# Shaping a nanobody for an RNase H type-1 domain

The target is an RNase H type-1 domain-containing protein: MIKVYIDASTKGNPGPSGGGILIIHENKQEQLTVPLSDGSNHQAEFEVFLKTLEILKEKGWVNETILCYSDSKVLVSTIDKNHTNNESFSSLLYEIQQLLAQFHLLILQWIPESKNKGADNLARQALQKQLNP

The starting nanobody is: EVQLVESGGGLVQAGGSLRLSCAASGFTADVPGETWYRQAPGKEREWVAAILQFDRTKYADSVKGRFTISRDNSKNTVYLQMNSLKPEDTAVYYCNVYVRDPNLPNDAYWGQGTQVTVSS

Computed backbone of the complex, before any changes:
């Protein structure tokens, strides 16, 4: 079983964004920072989830049980409904849906911000890299 | 304490049907996912079916079209309807529940299992 914590950090709304990804596998921790496109804070949350799925696929873990955690209620609710009326999310949702179909069992779960501090710190580091390349 | 109780297993002839139940208690948080696994003697445990948030369902290829997973959130119970049963479906069936409660010590809980035996 793999646990993944994700978060995004955006300067402004919209603005530059960075993503944080914390992976726990076999009692080993992997800390990732990823660049994100400029956009709203909600778009950044979708994009970090998409990049997380891409990374997990590249690592060869599509047949694993994966618990992914986000503090974005908009992201979690949208994935649960498998639908959005917001055009800015619809392209990201389509890409996410295509990747999710390749995973054996990935569950996206909501957690409060106070339980996601590791991913938040990584997201802030990623944002700083975007601001000071 | 989180408790999961499977029921509905038994002996059935090939082509028959069974309905398994998994009743969950001991928590007040959402259950975003519930899965069924099975283990035949001398084999590794294999995934069978899952029900995710908003009743999205997934099935192993070996059971797709024959098994149907559903749930009743008012009873915290998940069901596995097993139709067109084959001898290769013989196994102990386990329910596994993923809990959306950061205050609990575990993210997932297992039941004790229920035996399903399909005679040829």

All structures and outcomes here are computed predictions, with no experimental confirmation.

## Around the three CDR loops

The first variant combines Q53T and F54E in the binder's CDR2 with D107E in CDR3 (numbering runs sequentially along each chain, with no antibody scheme). The starting design has no reliable placement on the target, so the old residues have no contacts to report. Under these mutations, the interface is predicted to become weaker. The variant cannot be placed either, leaving the cause unclear, and the start remains the incumbent, our best design so far.

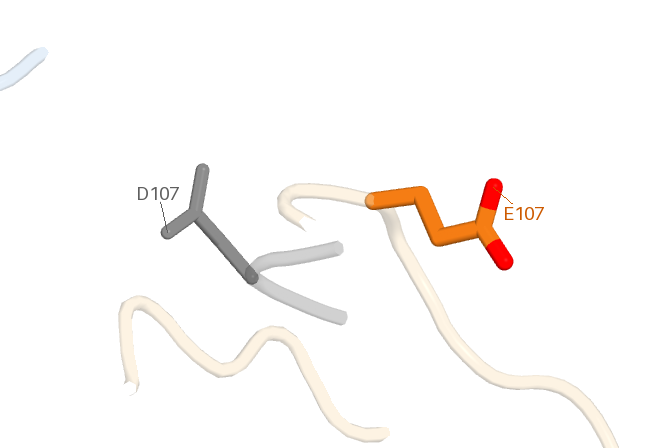
D107E, with no target residue near enough to draw; close-ups show old side chains in gray, new ones in orange and target residues in blue. In every panel, a dashed line is a polar contact in that particular model; some don't hold up in repeat predictions, and the text doesn't count them.

Next come R56D in CDR2 and Y98D in CDR3, again with no known contacts beforehand. The probable effect on binding is an impairment. No dependable complex emerges to explain it, and both are dropped.

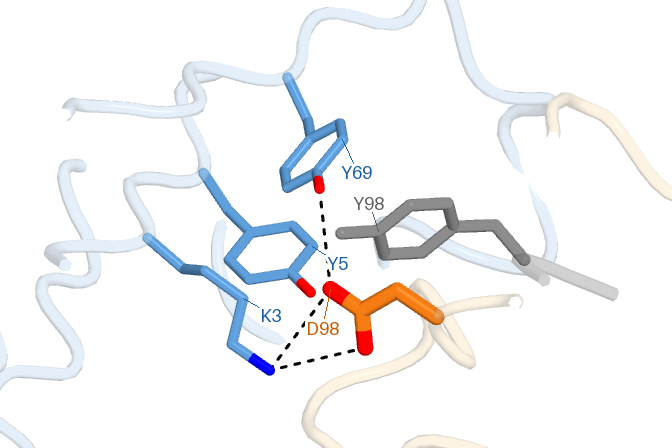
Y98D beside target K3, Y5 and Y69.

V31R in CDR1 and K58N in CDR2 go into the same unplaced nanobody. The result is likely a better binder than the incumbent, and replaces it. A credible complex now appears: N58 hydrogen-bonds to the backbone of target F103 and H104 and rests against that histidine, while R31 finds no lasting partner. A short amide plausibly suits this exposed loop backbone, though neither mutation is tested alone.

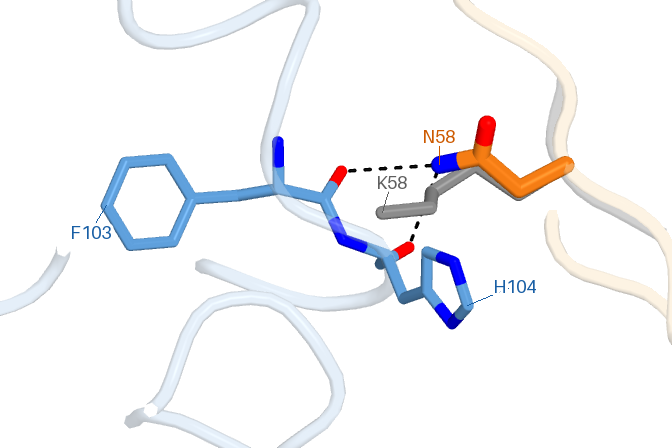
K58N beside target F103 and H104.

## CDR2 against the target's helices and loop

R56S, N58A and N106F arrive together. R56 lies against target L100 and hydrogen-bonds to its backbone, N58 holds the target's F103–H104 loop, and N106 has no stable contact. This variant is expected to bind far more loosely than the incumbent and is discarded. It loses its defined placement, perhaps because the shorter CDR2 side chains cannot reach the target backbone, although F106 may contribute.

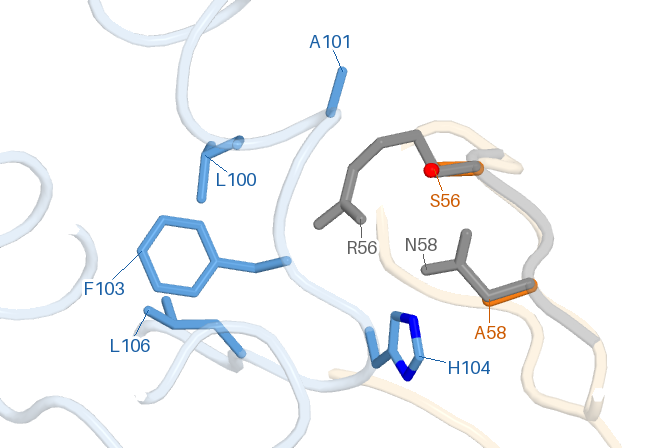
N58A and R56S, overlaid on the earlier complex near target L100, F103 and H104.

Another variant joins Q53S, R100I and N106V. Q53 hydrogen-bonds to target D80, R100 forms a salt bridge with it, and both bond to the backbone of target L108; N106 is unengaged. Relative to the incumbent, the trio seems in the model to strongly disfavor complex formation. Without a trustworthy complex, blame cannot be divided, and none is kept.

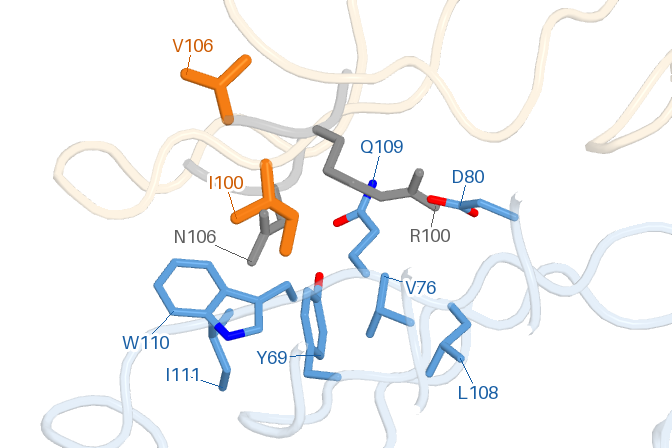
R100I and N106V, overlaid near target Y69, D80 and L108.

Q53T now comes alone, replacing the glutamine that bonds to target D80 and L108. Under this mutation, the modelled interface becomes stronger, and T53 is carried forward. Threonine gives up both hydrogen bonds and sits against target D80, while binder D30 comes near that like charge. The contacts do not readily explain the gain, though a compact, branched side chain may be easier to hold in place.

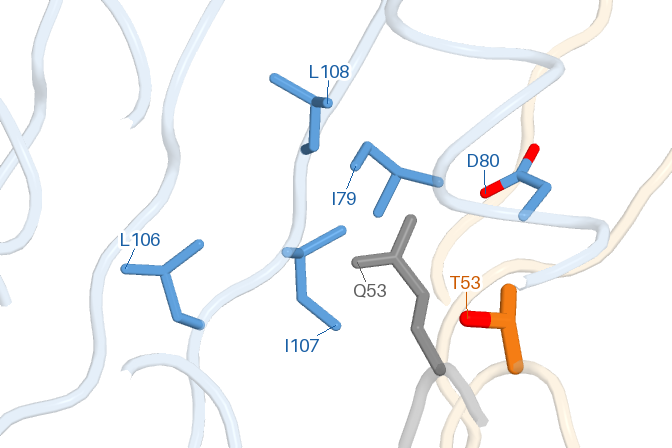
Q53T among target I79, D80 and L108.

## CDR1, CDR3 and the strand around target I107

E34F replaces a CDR1 glutamate that has no consistent contact with the target. A large impairment is the probable result, so E34 stays. The nanobody no longer docks convincingly, which suggests an indirect effect, such as the bulky ring disturbing the binder's own loops.

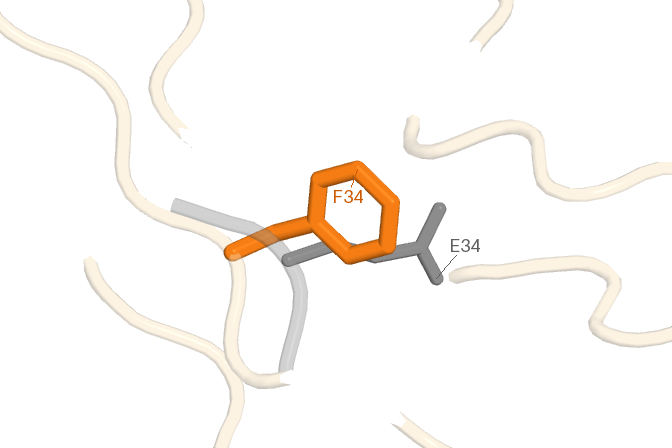
E34F, with no target residue within drawing distance.

P32L is paired with R100I. P32 leans on target I107, while R100 pairs with target D80 and hydrogen-bonds to target Q109 and the L108 backbone. The pair likely makes a much poorer binder than the incumbent and is rejected. No reliable complex remains to show which mutation is responsible.

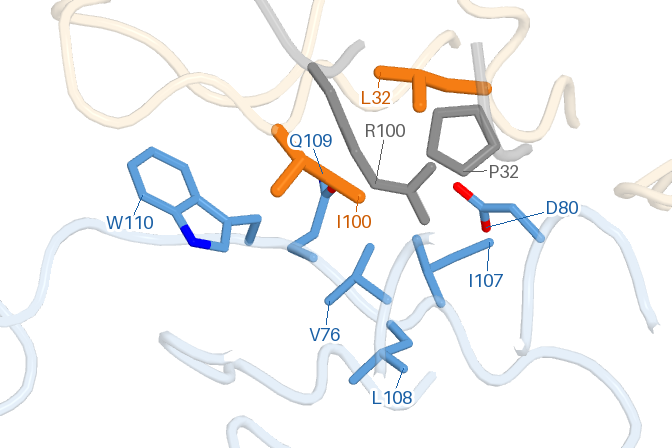
R100I and P32L, overlaid near target D80, I107 and Q109.

P32A alone trims the proline resting on target I107. Predicted binding is about on par with the incumbent, which stays. Alanine only grazes that isoleucine. Elsewhere, binder P102 gains contacts with target W110 and K115, and binder D107 loses its hydrogen bond to target Y69. Such shifts may cancel, and the proline ring itself appears dispensable.

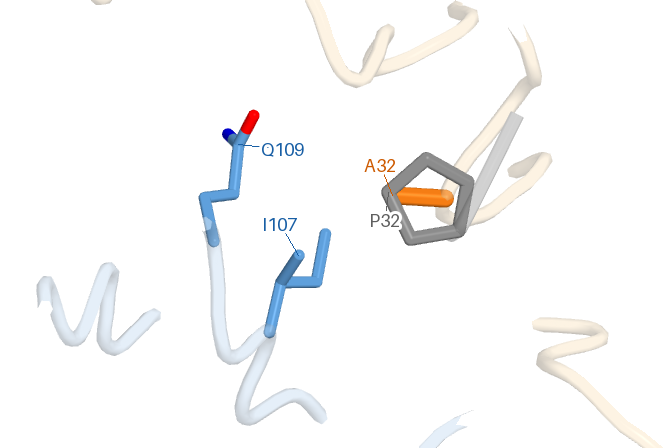
P32A beside target I107 and Q109.

R100I, N103D and L104G all fall in CDR3. Of the old residues, only R100 steadily engages the target, at D80, L108 and Q109. Relative to the incumbent, the set is predicted to disfavor complex formation heavily, and it is dropped. The placement becomes uncertain; glycine might loosen the loop, but its effect is not isolated.

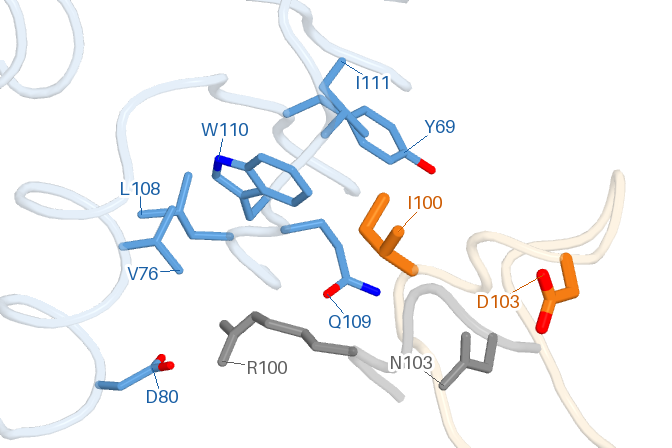
R100I and N103D, overlaid near target Y69, D80 and Q109.

G33V, D55H and R100I span the three loops. G33 just brushes target I107, D55 has no regular partner, and R100 has its polar network around target D80. Under these mutations, the interface is expected to become far weaker, so the incumbent stands. There is no dependable complex to inspect, though valine could crowd a spot that suits glycine.

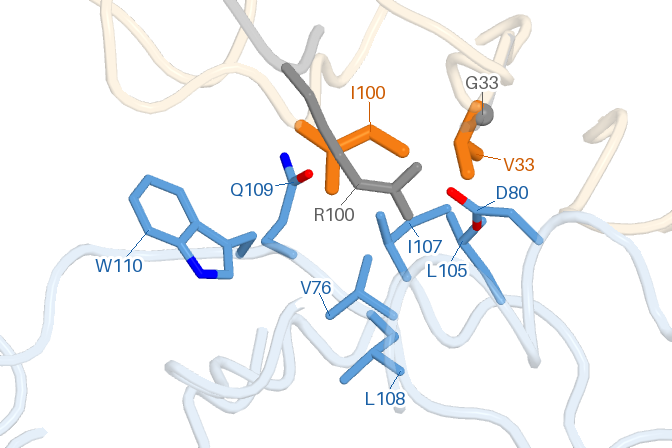
R100I and G33V, overlaid near target D80, L105 and I107.

D55H and R100I are next combined with Y98I. D55 is unengaged, R100 reaches target D80, L108 and Q109, and Y98 lies on target L67 and I107. The prediction is a probable improvement, and all three enter the incumbent.

I98 now nestles against target T65, L105 and I107, while I100 takes over target L67. H55 has no firm contact, but binder L52 gains target I107 and N58 adds a hydrogen bond to the backbone of target A101. The isoleucines may work together to cover this largely hydrophobic strand surface. The salt bridge is evidently not required, so the earlier setbacks cannot simply be pinned on R100I: its value may depend on its neighbors.

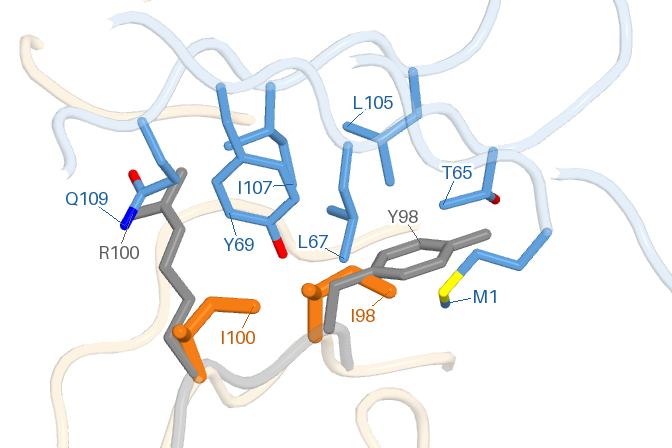
Y98I and R100I facing target T65, L67, L105 and I107.

## The CDR3 tip and CDR1 position 34

N106P changes an asparagine that has no persistent target contact. It likely gives a better binder than the incumbent and is adopted. Proline settles against target K3 and L67, although binder D107 loses its salt bridge to that lysine. In CDR2, T53 gains a hydrogen bond to the backbone of target D80, and H55 meets target K81. The ring probably supplies nonpolar surface while restraining the loop.

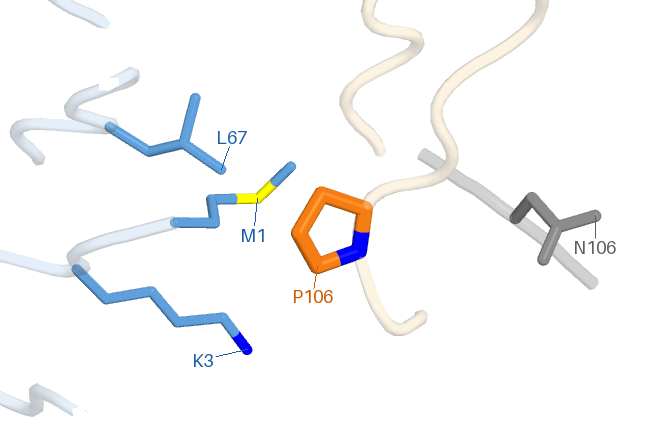
N106P beside target M1, K3 and L67.

E34F is tried in this updated background, where the glutamate still lacks a steady target partner. Binding is predicted to be far looser, and E34 is retained. Phenylalanine finds no partner either, while CDR2 loses its hydrogen bonds to target D80 and N82 and its contact with target K81. Both tests of E34F fit an indirect disturbance of the binding loops.

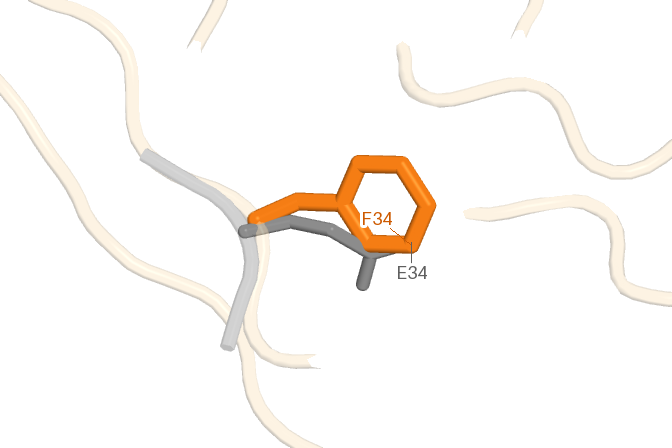
E34F, with no target residue close enough to show.

N103D and P105N alter two CDR3 residues without stable target contacts. Relative to the incumbent, they seem to favor complex formation in the model, and both are kept. N105 hydrogen-bonds to target K3, which D103 only skims. Between them, L104 now lies against target Y5 and Y69, its backbone hydrogen-bonding to the latter. Removing proline may let the loop reseat, and the acid may complement the lysine, but their contributions cannot be separated.

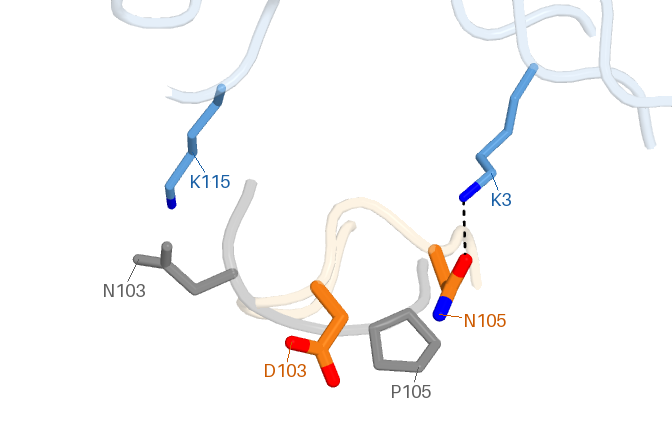
P105N and N103D near target K3 and K115.

## The whole interface

The best design overall carries V31R, Q53T, D55H, K58N, Y98I, R100I, N103D, P105N and N106P. It is predicted to bind far better than the start, with a confidently modelled interface.

Its sequence is: EVQLVESGGGLVQAGGSLRLSCAASGFTADRPGETWYRQAPGKEREWVAAILTFHRTNYADSVKGRFTISRDNSKNTVYLQMNSLKPEDTAVYYCNVIVIDPDLNPDAYWGQGTQVTVSS

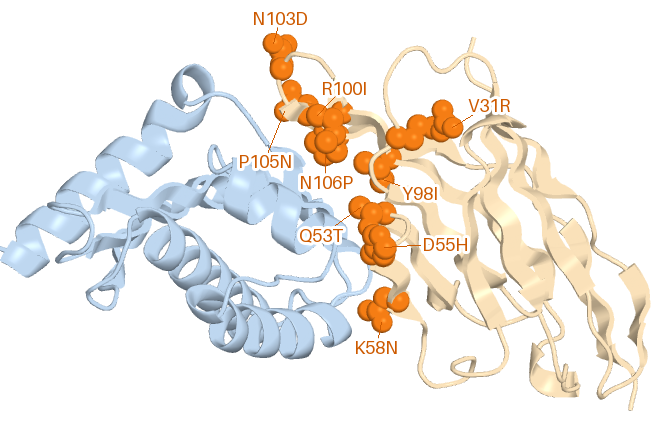
The final complex, with the target in pale blue, the binder in pale orange and side chains that differ from the start as orange spheres.

The predictions favor nonpolar side chains over the target's strands. Binder I98, I100 and L52 cover the patch around target L67, L105 and I107, while L104 meets target Y5 and Y69. Proline suits binder position 106, and either proline or alanine serves at 32.

Around that patch, they favor compact polar residues: binder T53 at target D80, N58 at the backbone of target A101 and F103, and N105 at target K3. Binder R56 and framework W47 add bonds to the target backbone. Only T53 and P106 show their predicted benefit as single mutations; the other gains belong to combinations.

The clearest thing to avoid is phenylalanine at binder position 34. Shortening R56 and N58, enlarging P32 or G33, and reducing L104 to glycine also deserve caution, though each appears only alongside other mutations.